Engineer: The target is a probable molybdenum cofactor guanylyltransferase from Paenibacillaceae.

Target sequence: MEISAIILAGGRSSRMGRNKAMLPLAGVPVIERLIGQLEQVVGHIVIAGGNNDTYGHLGVEVVHDVFPEKGPLSGLHAGLTACSTLWSLVVACDMPFADQRVFRQIVESTANAESDQGLDKKGETDKKRTEAIVASVGGRLHPLLGAYRRSVLPGLSQELINGNLKMTKWVESLQAEYVDEKILCASTGLPPELLQFNMNKPDDYLYAKRIFNSEV

Starting minibinder: VYDSDELDRLYEQARRSGDFTDDELEELAWYIMDFEYFRSLVSHLRRRASRSRNRGERRAARERLREFRRRADHFEDRLDEFDDLHRRLRQ

Backbone model:
């Protein structure tokens, strides 16, 4: 099954005031690192860049929000609109430790979700289809580390029109499967602290930089 | 003049010394982050600009490179000022 990936890179943290996707870790900007990891796993990558024009040099399609200033749901909508595949993997640009091992596990979950639903049913007029795969780490859902079926777009558009911008609440309205922390840790060898790490402030960047500089 | 390892050492030495408040350490973290950010942009855009065959794209890239280089120099100056202060406090 061919799958696309969406890197969400349109948000600006008011505390950082900078495009954190361009911060280098071991000499490589986070966004370039994510592209390199995703290229091993998916056939098509888009950057949902919001209003940001700094990504044009990366050789990857950049898309802008249809629903401006409506948070990460806007970026997800723009990315899903630009992808033609049945499923799209999603990663936030502030998750520097997400790598191809995590991405492979998520892609396998989408493939399993499609196989289970397509083979066992006759006359499926009211079946419930899995619409999302979402990482569950540290006792929390991480909606921006997962995958979404393209069929979520009409409902997502309606939520954006209605001003319902809470990502976690929207995901709870979907037929979602969760990739458990135990599965992710076992398949990747990464600890939960890194799997859920978000780079939100300069101290987070310095922490990530030290880890990347000291290993690999 | 700072490489990434030198910046890590600068921050860790300042943090471990006990000579700086949390706000001062946060300010140092901002200077380090911004210096690395703009230096990285200069490096990557220079490579892209030299490979483009489009005259308009090369001109726009060179203009952005000049801007980002000025920003990197600005934050390097702030790092130098901090490093000088730290050395004086430890004498």
């Amino acid at each position: 099954m061919e799958i696309s990936a969406i890197i969400l890179a349109g948000g600006r943290s008011s505390r950082m005031g900078r495009n954190k996707a361009m911060l280098p870790l071991a000499g490589v900007p986070v966004i370039e690192r994510l592209i390199g990891q995703l290229e091993q796993v998916v056939g098509h990558i888009v950057i949902a860049g919001g209003n940001n024009d700094t990504y044009g040099h990366l050789g990857v399609e950049v898309v802008h929000d249809v629903f401006p200033e409506k948070g990460p749901l806007s970026g997800l909508h723009a990315g899903l609109t630009a992808c033609s595949t049945l499923w799209s993997l999603v990663v936030a640009c502030d998750m520097p430790f997400a790598d191809q091992r995590v991405f492979r596990q998520i892609v396998e979950s989408t493939a399993n979700a499609e196989s289970d639903q397509g083979l066992d049913k006759k006359g499926e007029t009211d079946k419930k289809r899995t619409e999302a795969i979402v990482a569950s780490v540290g006792g929390r859902l991480h909606p921006l580390l997962g995958a979404y079926r393209r069929s979520v777009l009409p409902g997502l558009s309606q939520e954006l029109i209605n001003g319902n911008l809470k990502m976690t609440k929207w995901v709870e309205s979907l037929q979602a499967e969760y990739v458990d922390e135990k599965i992710l840790c076992a398949s990747t060898g990464l600890p939960p602290e890194l799997l859920q790490f978000n780079m939100n402030k300069p101290d987070d960047y310095l922490y990530a930089k030290r880890i990347f500089n000291s290993e690999v | 003049v700072y490489d990434s390892d030198e910046l890590d050492r600068l921050y860790e030495q300042a943090r471990r010394s006990g000579d700086f408040t949390d706000d001062e350490l946060e300010e140092l973290a901002w200077y380090i982050m911004d210096f690395e950010y703009f230096r990285s942009l200069v490096s990557h855009l220079r490579r892209r600009a030299s490979r483009s065959r489009n005259r308009g794209e090369r001109r726009a890239a060179r203009e952005r490179l000049r801007e980002f280089r000025r920003r990197a120099d600005h934050f390097e100056d702030r790092l130098d000022e901090f490093d000088d202060l730290h050395r004086r406090l430890r004498q």

Every structure and effect on binding here is computed rather than measured.

The first variant is E12D with Y37M. Binder E12 forms a salt bridge with target R210, and Y37 lies against target R18, N19, M22 and L23. Is the prediction favourable or unfavourable?

Analyst: Favourable, so this becomes the parent, the design we build on. D12 keeps the bridge, and M37 keeps all those neighbours except M22. Flexible methionine may fit better than a ring, but neither substitution is tested alone.

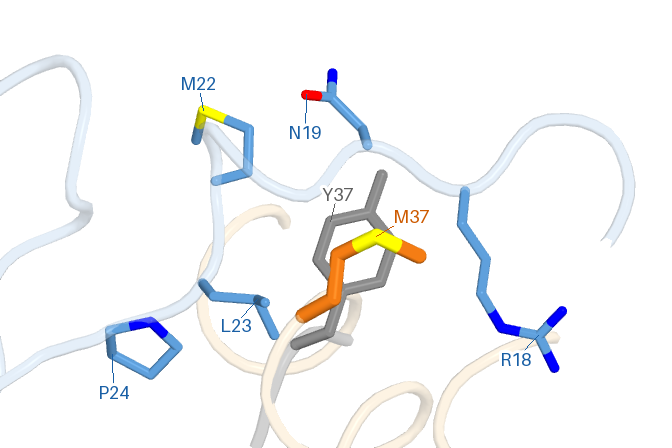
Y37M beside target R18, N19, M22 and L23, with the old side chain gray, the new orange and the target's residues blue. In every panel, a dashed line is a polar contact in that particular model; the text counts only contacts that most of the models share.

Engineer: Binder Y11 touches target L206 and hydrogen-bonds to D203; binder R48 bonds to target H57's backbone. With Y11F and R48L, do we lose predicted affinity?

Analyst: Yes, it falls sharply. F11 still touches L206 and L48 touches H57, but neither side chain can hydrogen-bond. Those losses alone may not explain so large a drop.

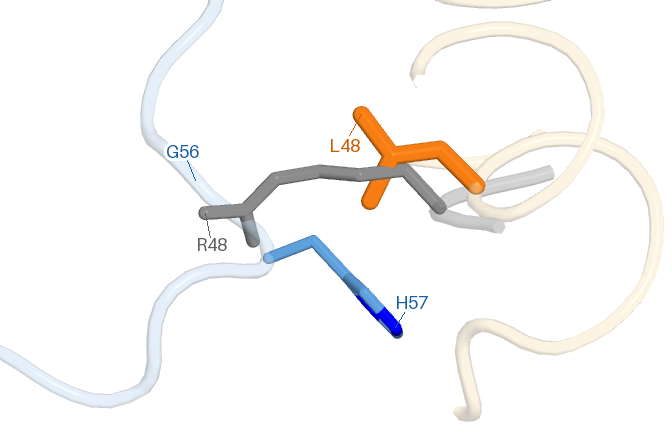
R48L near target G56 and H57, with the old binder laid onto the new pose.

Engineer: Binder M33 contacts target L23, P202 and Y205. Binder E36 touches target P24, hydrogen-bonds to Y205 and salt-bridges K209. Would M33V with E36D disrupt modelled binding?

Analyst: No, it looks undisturbed, and the parent stays. Both shorter residues keep those partners, suggesting some freedom in length when the chemistry is preserved.

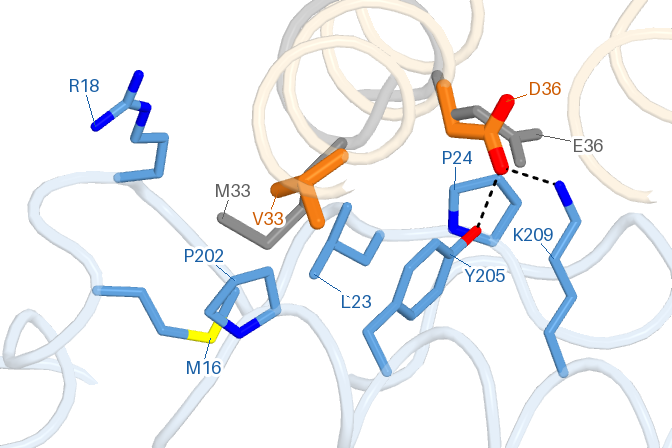
M33V and E36D among target L23, P24, P202, Y205 and K209.

Engineer: Binder F35 has no lasting target contact, while R48 bonds to target H57. Is F35Y with R48Q deleterious?

Analyst: No; it is predicted to be advantageous, and both carry forward. Y35 still has no steady partner, while Q48 rests against target G56 and H57. A neutral polar residue may suit this loop, though its share is uncertain.

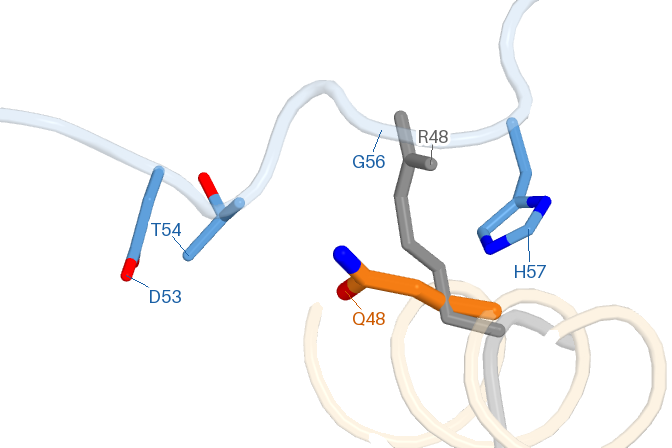
R48Q near target D53, T54, G56 and H57, with the old binder laid onto the new pose.

Engineer: Binder L7 grazes target K209, which binder E36 bridges. Does the L7M, E36A variant hold on more tightly?

Analyst: Seemingly not; its modelled grip loosens greatly. M7 makes no steady contact, and A36 loses the bonds to target Y205 and K209. Either substitution could be responsible.

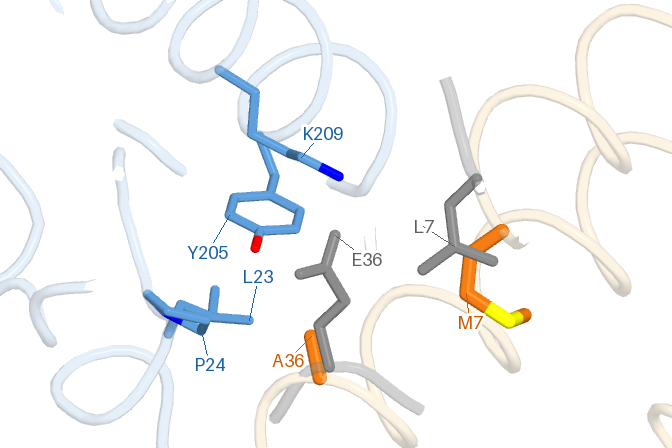
E36A and L7M with target P24, Y205 and K209.

Engineer: Binder D5 just brushes target N213. Is D5N favourable or unfavourable alongside E36I, which replaces that same bridging glutamate?

Analyst: Unfavourable, by prediction. N5 has no regular partner, and I36 touches target P24, Y205 and K209 without polar bonds. Removing two acids near the target's basic helix may be the cost.

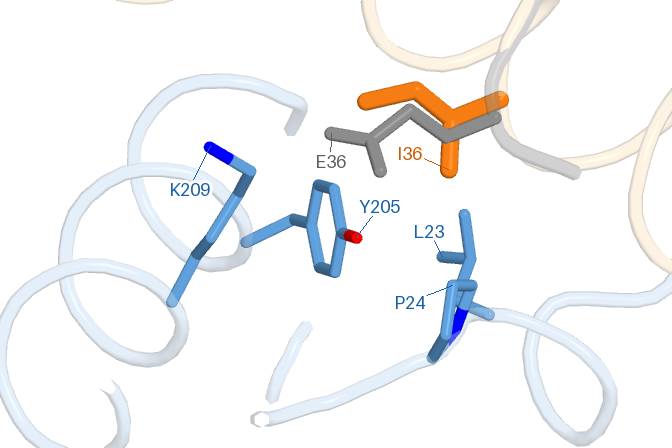
E36I beside target P24, Y205 and K209.

Engineer: Binder L41 sits against target M22 and T54, and L7 skims target K209. If we make L7M and L41M, do we lose affinity?

Analyst: Yes, predicted affinity falls steeply. M41 keeps both neighbours, M7 has no steady one, and binder E36 loses its bond to target Y205. L7M now features in two large losses, making it suspect without isolating it.

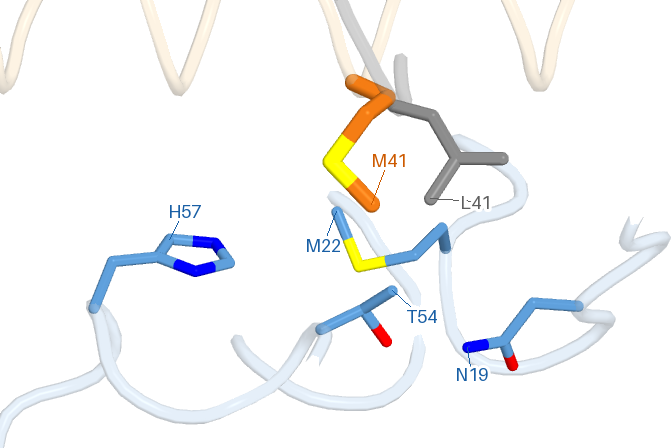
L41M among target N19, M22, T54 and H57.

Engineer: Binder A29 lightly contacts target P202, D203 and L206, while E36 bonds to target Y205 and K209. Would A29D with E36F disrupt binding?

Analyst: Yes, severe disruption is predicted, with no reliable placement of the binder. Aspartate might repel target D203, and phenylalanine might crowd its site.

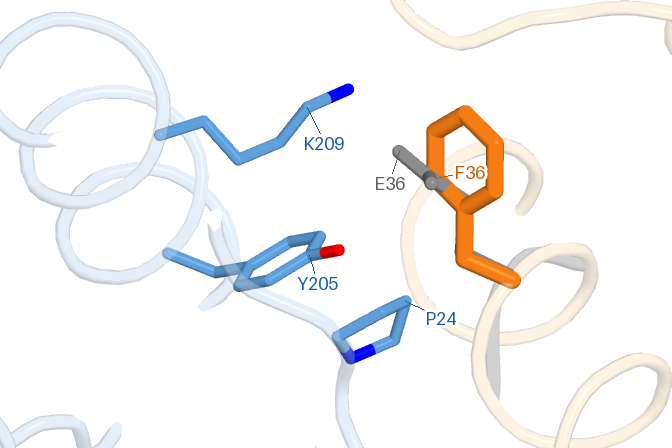
E36F near target P24, Y205 and K209, with the variant laid onto the parent's pose.

Engineer: Binder M37 touches target R18, N19 and L23; binder R47 salt-bridges target E32. Is M37P with R47E deleterious?

Analyst: Yes, strongly so in the prediction, and the pose becomes uncertain. Proline probably distorts the binder's second helix, and glutamate may repel target E32.

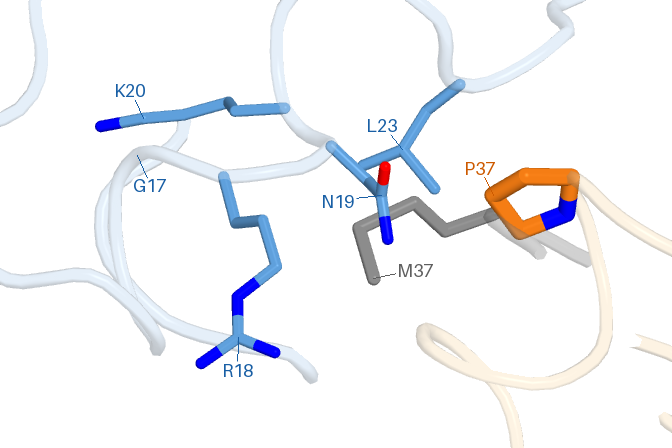
M37P beside target R18, N19 and L23.

Engineer: Binder D34 pairs with target R18, as E36 does with target K209. Does the D34Q, E36I variant hold on more tightly?

Analyst: Seemingly not; its computed grip stays similar, so we keep the parent. Both bridges go, but binder M33, L41 and R64 gain contacts with target M16, N19 and T54 respectively. These may compensate, so neither bridge looks indispensable.

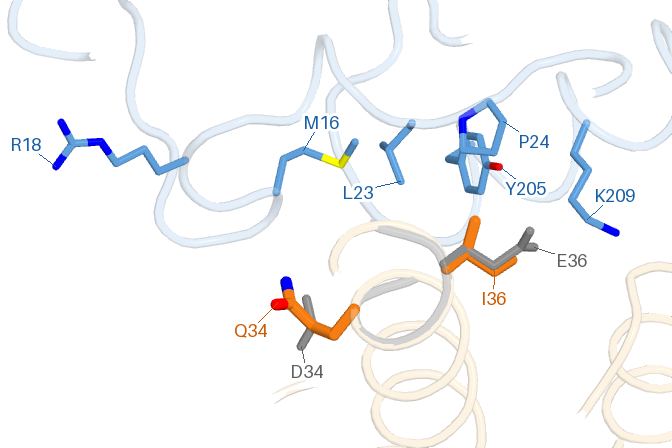
E36I and D34Q with target M16, R18, Y205 and K209.

Engineer: Binder F38 grazes target G17, and L41 rests on target M22 and T54. Is F38K with L41R favourable or unfavourable?

Analyst: The prediction is very unfavourable, with no dependable pose. Added positive charge may sit poorly near target R18 and nonpolar M22.

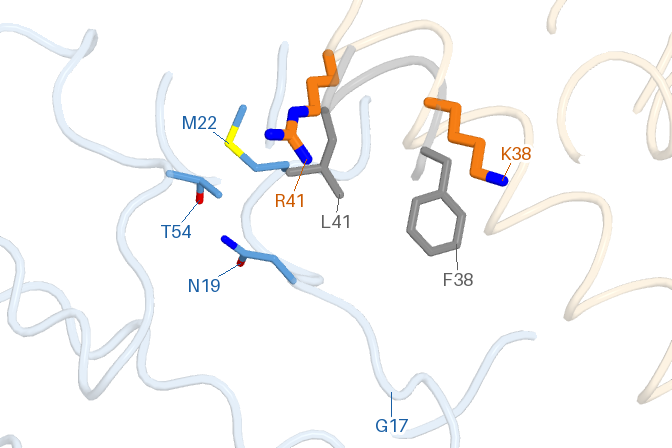
L41R and F38K with target G17, N19, M22 and T54.

Engineer: Binder E36 faces target K209, and F38 borders target G17. With E36R and F38Y, do we lose affinity?

Analyst: Yes, expected affinity drops greatly, and no convincing complex emerges. Repulsion between the new arginine and K209 is a plausible cause.

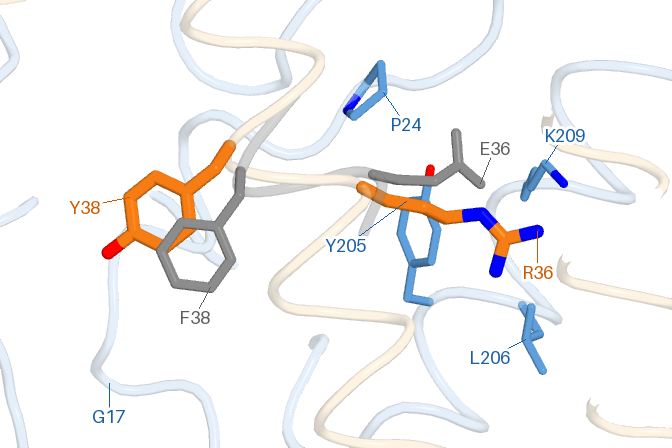
E36R and F38Y with target G17, P24, Y205 and K209.

Engineer: Binder H44 touches target M22 and L58 and bonds to T54's backbone; binder R47 pairs with target E32. Would H44A with R47M disrupt binding?

Analyst: No, it enhances predicted binding and gives the new parent. Both new residues lean on target H57, while binder Q48 gains hydrogen bonds to the backbone of target D53 and T54. Smaller, nonpolar side chains may let the helix settle against this loop.

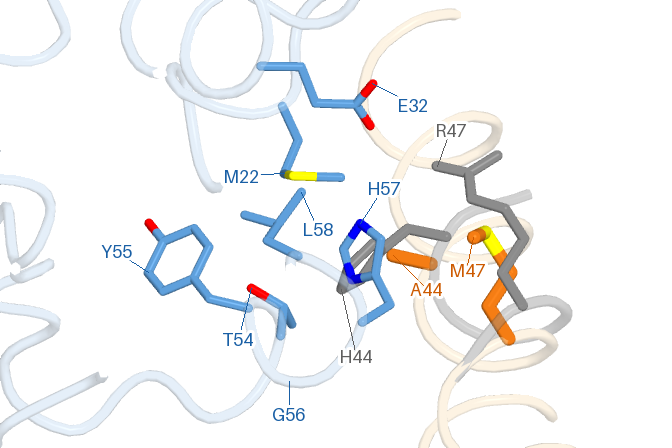
H44A and R47M among target M22, E32, T54, H57 and L58.

Engineer: Binder D8 salt-bridges target K209 and hydrogen-bonds to N213; binder A60 has no steady contact. Is D8T with A60R deleterious?

Analyst: No; it is computed to be advantageous, and both are kept. T8 hydrogen-bonds to K209, binder S4 regains a backbone hydrogen bond with that lysine, and R60 finds no lasting partner. Threonine may seat the first helix better, though R60 could contribute indirectly.

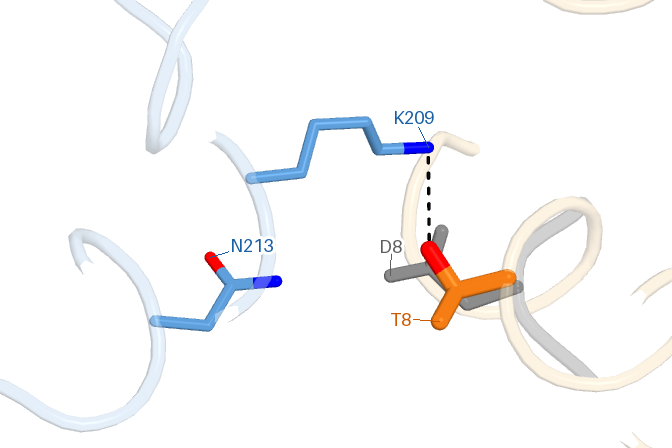
D8T beside target K209 and N213.

Engineer: Binder R53, in a loop, and A61, in the third helix, lack steady target contacts. Does the R53S, A61L variant hold on more tightly?

Analyst: Seemingly not; its predicted grip is similar, and the parent stands. Neither replacement engages the target, which probably explains it.

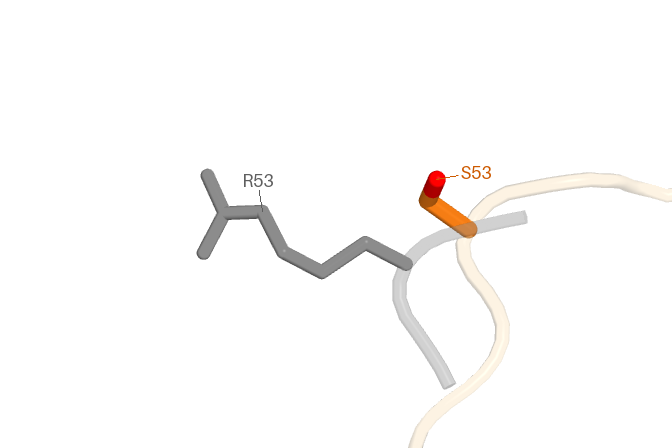
R53S, with no target residue close enough to draw.

Engineer: Binder D12 bridges to target R210, and S40 hydrogen-bonds to target M22's backbone. Is D12Y with S40N favourable or unfavourable?

Analyst: Strongly unfavourable, as modelled. Y12 merely rests against R210, and N40 shifts to target P24. Losing the charge pair, serine's close fit, or both may account for it.

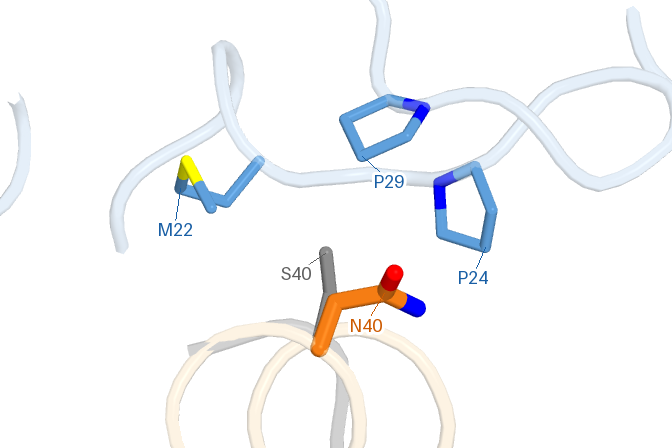
S40N near target M22, P24 and P29.

Engineer: Binder F38 brushes target M16 and G17, while R71 bonds to target M16's backbone. If we make F38Y and R71Q, do we lose affinity?

Analyst: No, predicted affinity is kept, and the parent remains. Neither new residue holds a contact, so the old ones seem dispensable. That also points to E36R in the earlier loss with F38Y, although the parent differs.

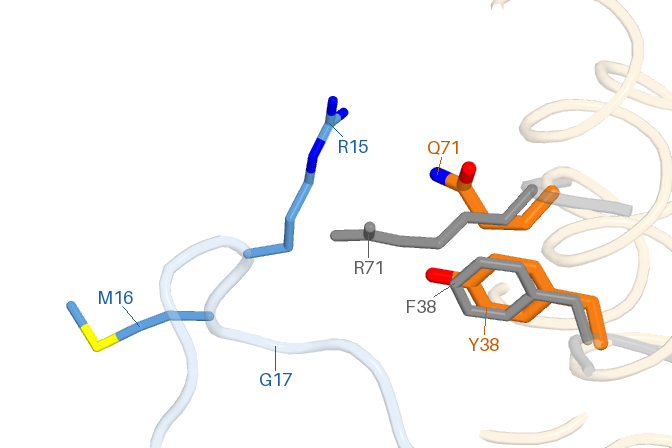
R71Q and F38Y near target R15, M16 and G17.

Engineer: Which design is best overall?

Analyst: The one carrying D8T, E12D, F35Y, Y37M, H44A, R47M, R48Q and A60R, predicted to bind far better than the start, with a confidently modelled interface.

Final sequence: VYDSDELTRLYDQARRSGDFTDDELEELAWYIMDYEMFRSLVSALRMQASRSRNRGERRRARERLREFRRRADHFEDRLDEFDDLHRRLRQ

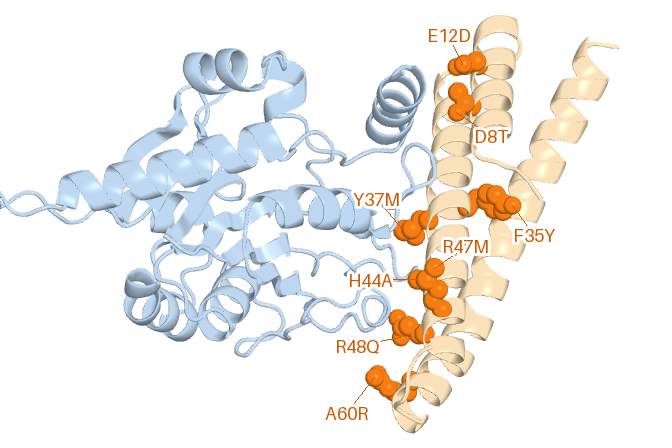
The final complex, with the target pale blue, the binder pale orange and side chains that differ from the start as orange spheres.

Engineer: What does this target want from a binder?

Analyst: The predictions favour a second helix with modest nonpolar side chains: binder M33, M37 and L41 along the target's R18 to L23 stretch, and A44 and M47 against target H57. Binder S40 and Q48 supply neutral polar groups for the target's backbone. Acids at binder 12, 34 and 36 complement target R18, K209 and R210, though the last two acids can be replaced together, and small hydroxyl residues at binder 4 and 8 meet K209.

They disfavour proline within that helix, an aromatic or positive residue at binder 36, added positive charge at 38 and 41, and variants carrying L7M, Y11F with R48L, or D12Y with S40N. Because the substitutions come in pairs, each single-position preference remains an inference.